This site asks a binder to satisfy two kinds of chemistry at once. It offers a β-strand whose backbone can take hydrogen-bond partners, next to a helix where nonpolar side chains lie among amides, with lysines on either flank. The target is a phospholipase/carboxylesterase/thioesterase domain-containing protein from Bacteroidota, and the binder is a nanobody.

Target sequence: MSEKHNLKVEKTATYYTLGNVKTAKTIWFVLHGYGMLAKYFIKKFEPILNEETCIIAPDGLSKFYTQGFYGRVGATWMTKEDREEEIEDYINYLNKLYEVNIAENNNENVKINLLGFSQGGATVSRWAASKKITFNNLILWASVFPDDMTFDFLNNNNTFVLLGDKDEFATDKNVQTQKEVLAKSGVDFTLIKFEGAHDIPKKIILEQTQLNSWN

Starting nanobody: QVQLQESGGGLVQPGGSLRLSCAASGFTFSSHSMYWVRQAPEKGLEWVSTIDPGLDRAYYKDSVKGRFTVSRDNAKNTLYLQMNSLKPEDAAQYYCAKKGRVLEVTASEQLQSLYRGQGTQVTVSS

Co-folded model of the target and the binder:
């Protein structure tokens, strides 16, 4: 019978940027889904990039070949193994990422958007709930909140959940349960259903950024 | 009870100016993004401008950028839209709006879901 032990070590984490963090008036932190890589995920946000916008996309801390030992590589924020430790680790990582990049910004009133896609939605939600950072908008794309959270961290922020009408994660029961919990909490949040599947379509990100004044 | 009351519409010639006002009550005005939207006869609702509550930021539809200026006076709970260099295509019913508490909406219906006042008519003709 084996004994489990935990040891904390330092790790090099990788992130990518579009735009100029020093001069940006709006900074987006965008967290990819399971099996994705930030260098490709960040490109979904090129349509909303302008001279006053900076997009920051971190890789999940664990990278793996998606099939066998060759070919496409993906990243993950966590698995069911060592769940609490991996959550603590990515919160610490994201807090460091935030601190380093916000310290470089020259604007007093920078707008900060937190966006998580799919698995990244749970990650961004737990990051926001840590209360270690400030932000203006929380955006869950193709995702819902984890069921083990409280929502008092949302009182001073705009919150959005975006789901495609053909997305398999948009089951009526799961969505209805989330709406009921959030309605009882008194938190302002908007569930937006768009025409599409499990993706961030160019038309939708452009339209929603303008309608919700995210930039 | 939330109330939004628009005023300042009227008839102007092309190139003219108007200033719209919106008196707001029944909510904490200073904490809400405020919107101007418009609707021409037999057309859909169209977004015109947005102003954030705490960042001194304003956003404009491309076709009005440089001609329209949105502003707010949080002490008076009043939203304004200064419209300069008016064109015939700007003629519409103009509405002051805010987000209501909407638990679910389709993307195509988001603009229609805004809570808005009765509107004020802007007519541009020679």
């Amino acid at each position: 019978m084996s004994e489990k032990h935990n040891l904390k070590v330092e790790k090099t984490a990788t992130y990518y940027t579009l735009g100029n963090v020093k001069t940006a008036k709006t900074i987006w932190f965008v967290l990819h889904g399971y099996g994705m890589l930030a260098k490709y995920f960040i490109k979904k946000f090129e349509p909303i990039l302008n001279e006053e916008t900076c997009i920051i996309a971190p890789d999940g801390l664990s990278k793996f070949y998606t099939q066998g030992f060759y070919g496409r590589v993906g990243a993950t924020w966590m698995t069911k193994e060592d769940r609490e430790e991996e959550i603590e680790d990515y919160i610490n990582y994201l807090n460091k990422l935030y601190e380093v990049n916000i310290a470089e910004n020259n604007n007093e009133n920078v707008k900060i958007n937190l966006l998580g896609f799919s698995q990244g939605g749970a990650t961004v939600s737990r990051w926001a709930a840590s209360k270690k950072i400030t932000f203006n908008n929380l955006i869950l794309w193709a995702s819902v909140f984890p069921d083990d959270m409280t929502f008092d961290f949302l009182n001073n922020n705009n919150t959005f959940v975006l789901l495609g009408d053909k997305d398999e994660f948009a089951t009526d029961k799961n969505v209805q349960t989330q709406k009921e919990v959030l309605a009882k909490s008194g938190v302002d949040f908007t569930l937006i259903k768009f025409e599409g599947a499990h993706d961030i379509p160019k038309k939708i990100i452009l339209e929603q950024t303008q309608l919700n004044s995210w930039n | 009870q939330v109330q939004l009351q628009e005023s300042g519409g009227g008839l102007v010639q092309p190139g003219g100016s108007l200033r719209l006002s919106c008196a707001a009550s029944g909510f904490t005005f200073s904490s809400h993004s405020m919107y101007w939207v418009r609707q021409a006869p037999e057309k859909g609702l169209e977004w015109v401008s947005t102003i954030d509550p705490g960042l001194d930021r304003a956003y404009y539809k491309d076709s009005v950028k440089g001609r329209f200026t949105v502003s707010r006076d949080n002490a008076k709970n009043t939203l304004y839209l200064q419209m300069n260099s008016l064109k015939p295509e700007d003629a519409a019913q103009y509405y002051c709006a805010k987000k209501g508490r909407v638990l679910e909406v389709t993307a195509s219906e988001q603009l229609q879901s805004l809570y808005r006042g009765q509107g004020t008519q802007v007519t541009v003709s020679s």

Numbering is sequential along each chain and follows no antibody scheme. All structures and outcomes are computed rather than measured, with effects on binding inferred from how the modelled interfaces score.

## Round 1: Y35H+Q110W

Binder Y35, in CDR1, hydrogen-bonds to the backbone of target L211, while Q110, in CDR3, rests against target I192 and L211 and bonds to Q208. What does Y35H+Q110W do?

The pair is predicted to destabilize the complex greatly, and the starting design stays. No reliable binding geometry emerges. Histidine may fall short of the backbone, or tryptophan may crowd the helix.

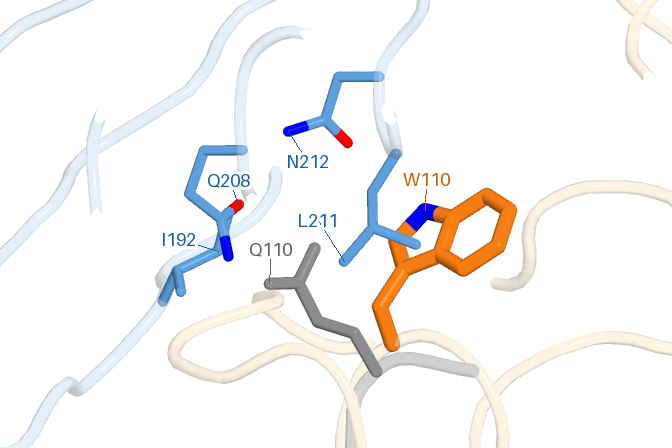
Q110W overlaid on the earlier pose, with the old side chain gray, the new one orange, and target I192, Q208, L211 and N212 blue. Each close-up shows one of several predicted models, with close polar atoms joined by dashes; the description keeps to bonds found in a majority of the models.

## Round 2: S33N+L55G

Binder S33, in CDR1, has no steady partner, and L55, in CDR2, lies against target N109 and K111. How does S33N+L55G compare?

The score is essentially unchanged, and the pair is not kept. N33 only grazes target N212 and S213, and G55 gives up the leucine's contacts. Binder R57 now leans on target K111, which may compensate.

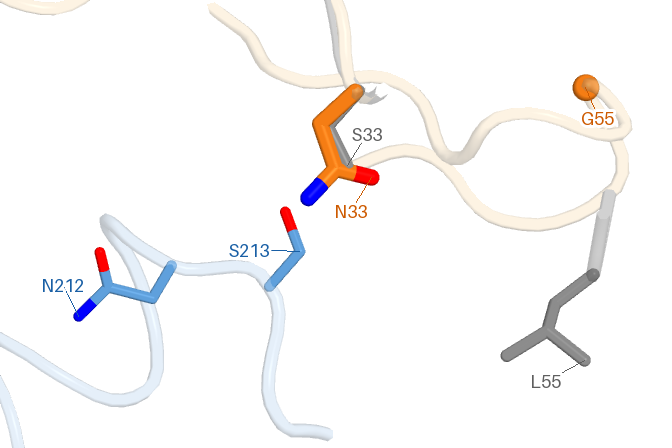
S33N+L55G with target N212 and S213, the old binder overlaid on the new pose.

## Round 3: V105I

In CDR3, V105 pairs its backbone with those of target L191 and K193 and touches I192. What follows from the extra carbon of V105I?

This variant is expected to be a weaker binder and is dropped. The backbone pairing survives, but the I192 contact goes, as do the links from binder Y35 to target L211 and binder A107 to target F194. The longer side chain probably nudges the loop out of place.

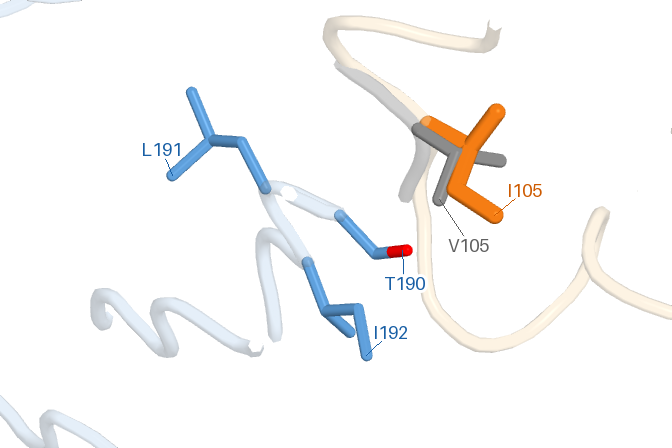
V105I beside target T190, L191 and I192.

## Round 4: R101Y+T106S

Also in CDR3, R101 brushes target A183 and G186 through D188, and T106 brushes target K193. How does R101Y+T106S fare?

It is far inferior by the score, so the starting design remains. The nanobody can no longer be placed with confidence, which such light original contacts do not explain.

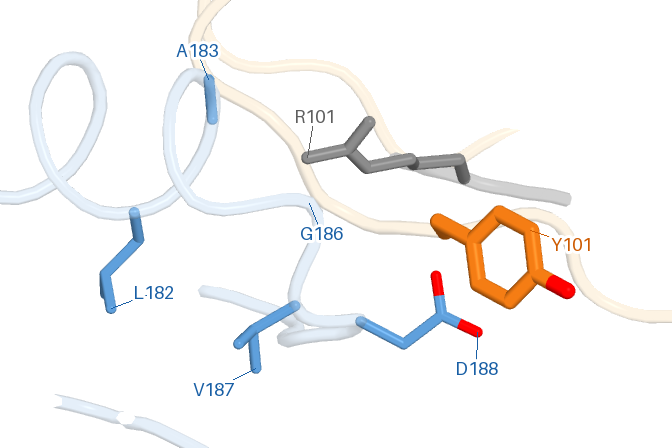
R101Y overlaid on the earlier pose, near target A183, G186, V187 and D188.

## Round 5: V105A

Binder V105 touches target I192 while pairing with the strand. What happens when V105A trims it to a methyl group?

The substitution is computed to be highly favorable and gives the best design so far. A105 keeps the backbone pairing without touching I192, and binder R101 gains hydrogen bonds to the backbone of target G186, V187 and F189. A smaller side chain plausibly lets more of CDR3 settle along the strand.

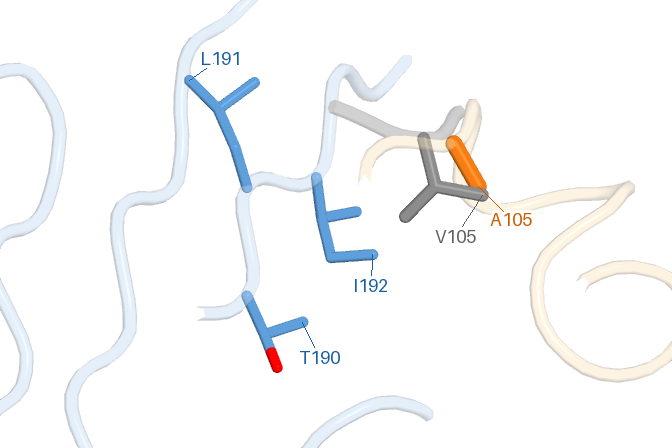
V105A beside target T190, L191 and I192.

## Round 6: Y35V+R57W

Binder Y35 bonds to the backbone of target L211. R57, in CDR2, bonds to target T26 and the backbone of K25 and N109, but sits near the like charge of K111. What is the effect of Y35V+R57W?

A much weaker binder is expected, and the pair is discarded. The prediction settles on no dependable pose. Losing hydrogen bonds at both positions may outweigh any relief of charge repulsion.

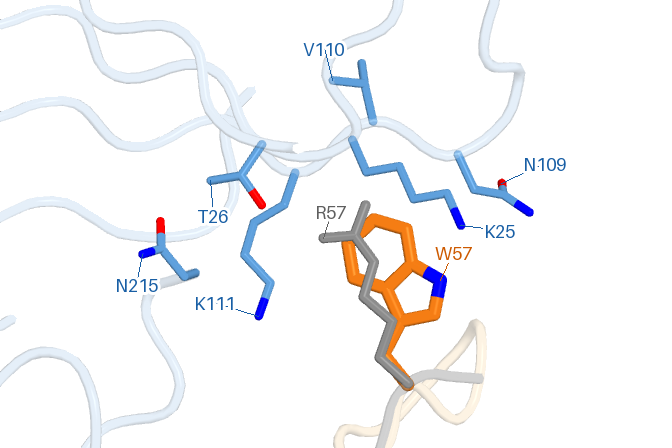
R57W overlaid on the earlier pose, among target K25, T26, N109 and K111.

## Round 7: Y35F

Y35F keeps the binder's aromatic ring and removes the hydroxyl that reaches the backbone of target L211. Does it matter?

The change is computed to be unfavorable, so tyrosine stays. F35 makes only glancing contact with L211, and binder K99 loses its bond to target N212. The hydroxyl appears to help seat this face against the helix.

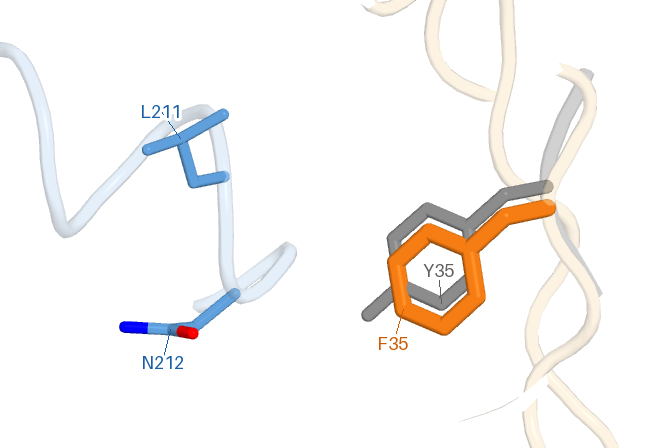
Y35F beside target L211 and N212.

## Round 8: A105F

Binder A105 meets target L191 and K193 through its backbone. What does an aromatic ring bring in A105F?

It is predicted to destabilize the complex severely, and alanine is retained. No trustworthy pose results. Alanine ranks above valine, with isoleucine and phenylalanine below both, which suggests very little room here.

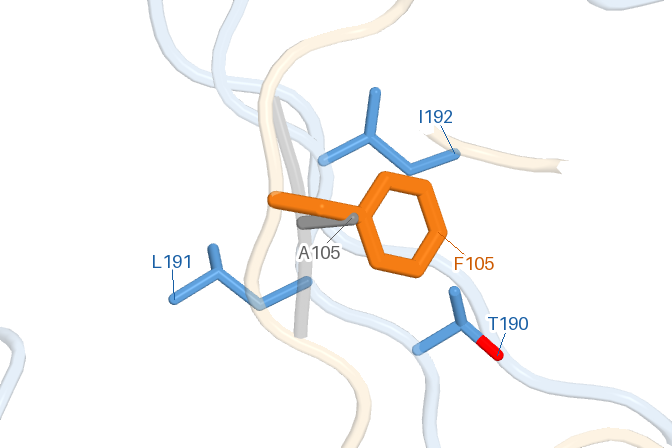
A105F with target T190, L191 and I192.

## Round 9: L103V+T106W

In CDR3, L103 pairs with the backbone of target F189 and L191 and rests on T190, while T106 skims target I192 and K193. Where does L103V+T106W rank?

By the score it is far inferior to the best design so far and is set aside. Its placement is uncertain. Either the branching of valine or the bulk of tryptophan could disturb the strand pairing.

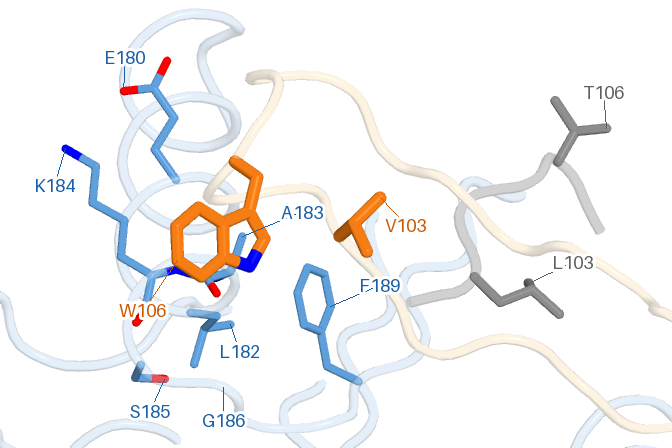
L103V+T106W overlaid on the earlier pose, with target residues including L182, A183, G186 and F189.

## Round 10: Q110L

Binder Q110 lies against target I192 and L211 and now hydrogen-bonds to Q208 and N212. How does the nonpolar replacement Q110L perform?

Weaker binding is expected, and glutamine stays. L110 retains only the L211 contact. This mixed patch seems to suit a side chain that can both cover nonpolar surface and bond to amides.

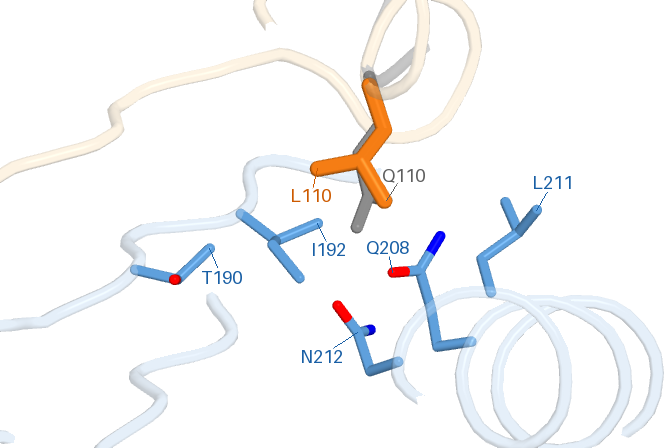
Q110L among target I192, Q208, L211 and N212.

## Round 11: D52Y

D52, in CDR2, forms a salt bridge with target K111. What comes of trading charge for a ring in D52Y?

The trade is computed to be very unfavorable and is not adopted. No convincing complex is modelled, perhaps because tyrosine adds bulk while leaving target K111 and binder R57 without a negative charge nearby.

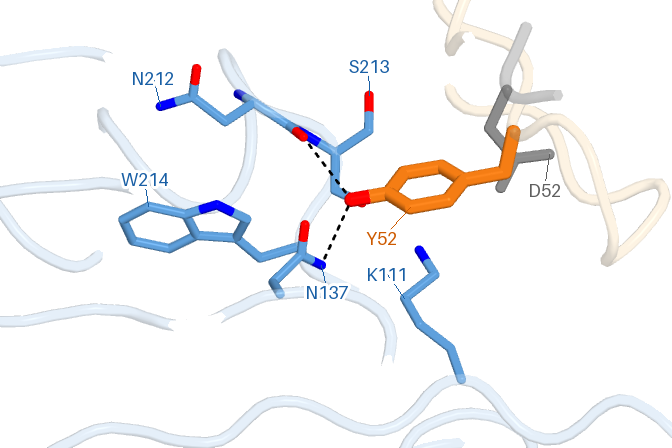
D52Y near target K111, N212, S213 and W214.

## Round 12: S33N+Y59H

Binder S33 still lacks a partner. Y59, in CDR2, lies on target S213 and N215 and bonds to K111 and the backbone of N215. What does S33N+Y59H do?

Together they are predicted to stabilize the complex, and both join V105A in the best design so far. H59 bonds to target S213 instead of K111 and keeps its other contacts. Binder N33 and T50 gain bonds to the backbone of target N212 and L211, respectively. The smaller ring may allow a closer approach, though neither substitution is tested alone.

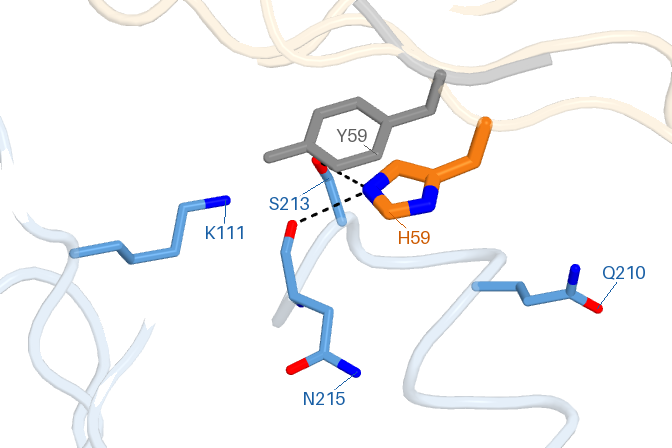
Y59H with target K111, Q210, S213 and N215.

## Round 13: L103W

Binder L103 rests on target T190 between its backbone bonds to F189 and L191. How does enlarging it with L103W turn out?

The variant is inferior by the score, so leucine remains. W103 keeps the same contacts, but bonds from binder R57 to target N109 and binder Q110 to target N212 disappear. The large ring may subtly tilt the nanobody.

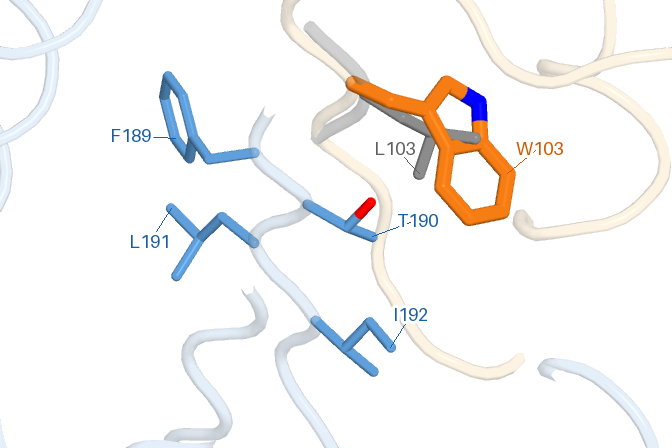
L103W along target F189, T190, L191 and I192.

## Round 14: S30G+H59Y

S30, in CDR1, makes no lasting contact, and binder H59 engages target S213 and N215. What is the result of S30G+H59Y?

The pair is computed to be unfavorable and is left behind. G30 finds no partner either. Y59 regains target K111, but binder N33 and T50 lose their bonds to the target backbone. Since N33 also lacks its bond alongside Y59 in round 2, it may depend on H59, although an effect of glycine cannot be excluded.

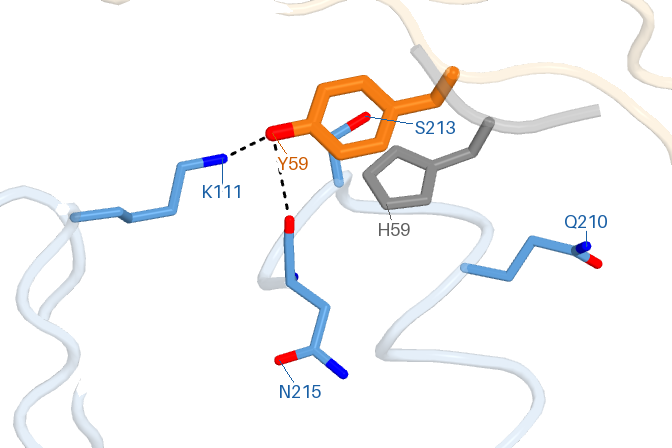
H59Y with target K111, Q210, S213 and N215.

## Round 15: L103D

L103D puts a carboxylate where the binder's leucine meets target T190. How does the complex respond?

Marked destabilization is predicted, and leucine stays. D103 keeps the backbone pairing and T190 contact, yet the pose shifts and binder R57 and Q110 lose the same bonds as in round 13. The cost of partly burying a charge is a likely cause.

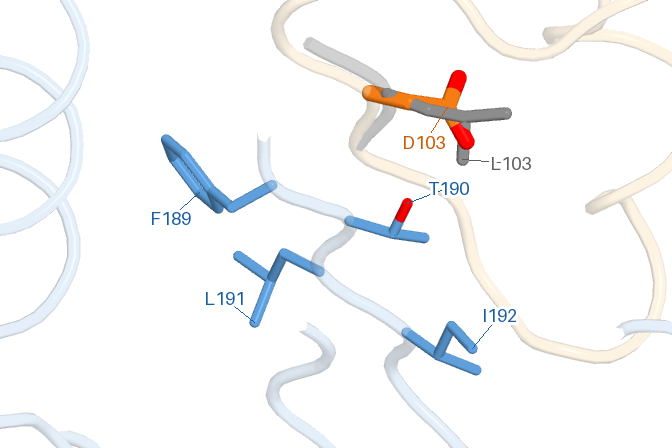
L103D along target F189, T190, L191 and I192.

## Round 16: G100P+A107V

In CDR3, G100 has no steady target contact, while A107 pairs with the backbone of target K193 and touches F194. How does G100P+A107V compare?

It is expected to be a stronger binder, and both substitutions are kept. P100 and V107 show the same contact pattern as their predecessors, while binder R57 and Q110 lose their bonds to target N109 and N212, so the contacts do not explain the gain. Proline may stiffen the loop, or valine may cover F194 more fully. Those same lost bonds are therefore unlikely to explain rounds 13 and 15 by themselves.

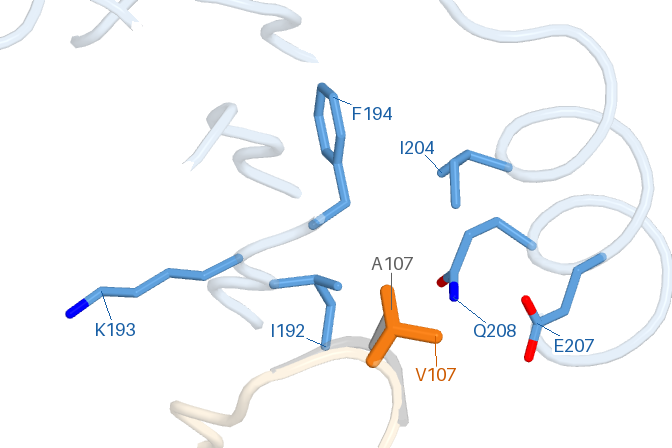
A107V among target I192, K193, F194, I204, E207 and Q208.

## What this target wants

The best design overall carries S33N+Y59H+G100P+V105A+A107V. It is far superior to the start by the score, and its interface is predicted with confidence.

Final sequence: QVQLQESGGGLVQPGGSLRLSCAASGFTFSSHNMYWVRQAPEKGLEWVSTIDPGLDRAHYKDSVKGRFTVSRDNAKNTLYLQMNSLKPEDAAQYYCAKKPRVLEATVSEQLQSLYRGQGTQVTVSS

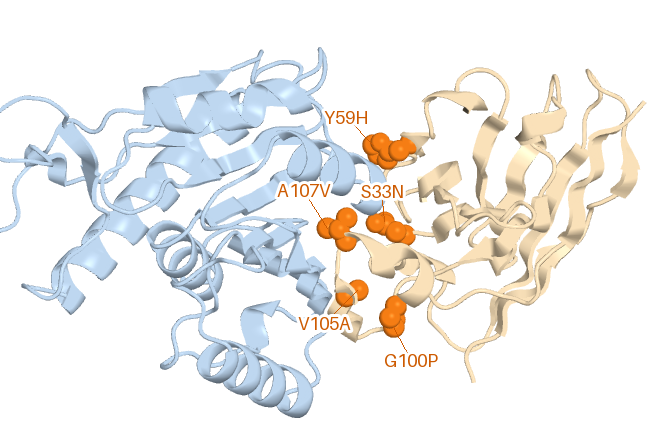
The whole final complex, with the target pale blue, the binder pale orange and side chains that differ from the start as orange spheres.

The predictions favor a CDR3 that runs along the target strand, with binder positions 101, 103, 105 and 107 bonding backbone to backbone with target F189, L191 and K193. Position 105 does best small, as alanine, and 103 as a medium-sized nonpolar leucine. Proline at 100 and valine at 107 are favored as a pair. Complementary charges flank this pairing, with binder R101 meeting target D188 and binder E104 meeting target K179 and K193.

Around the target's helix and C-terminal tail, the models prefer side chains that can both pack and hydrogen-bond: tyrosine at 35, glutamine at 110, and histidine at 59 together with asparagine at 33. In the final model, binder Y35, W47 and L111 lie against target L211 while binder T50 bonds to its backbone, and binder D52 supplies the negative charge for target K111.

The predictions argue against bulk at 105, a large ring or negative charge at 103, removing the polar groups at 35 or 110, and replacing the acid at 52 with an aromatic ring.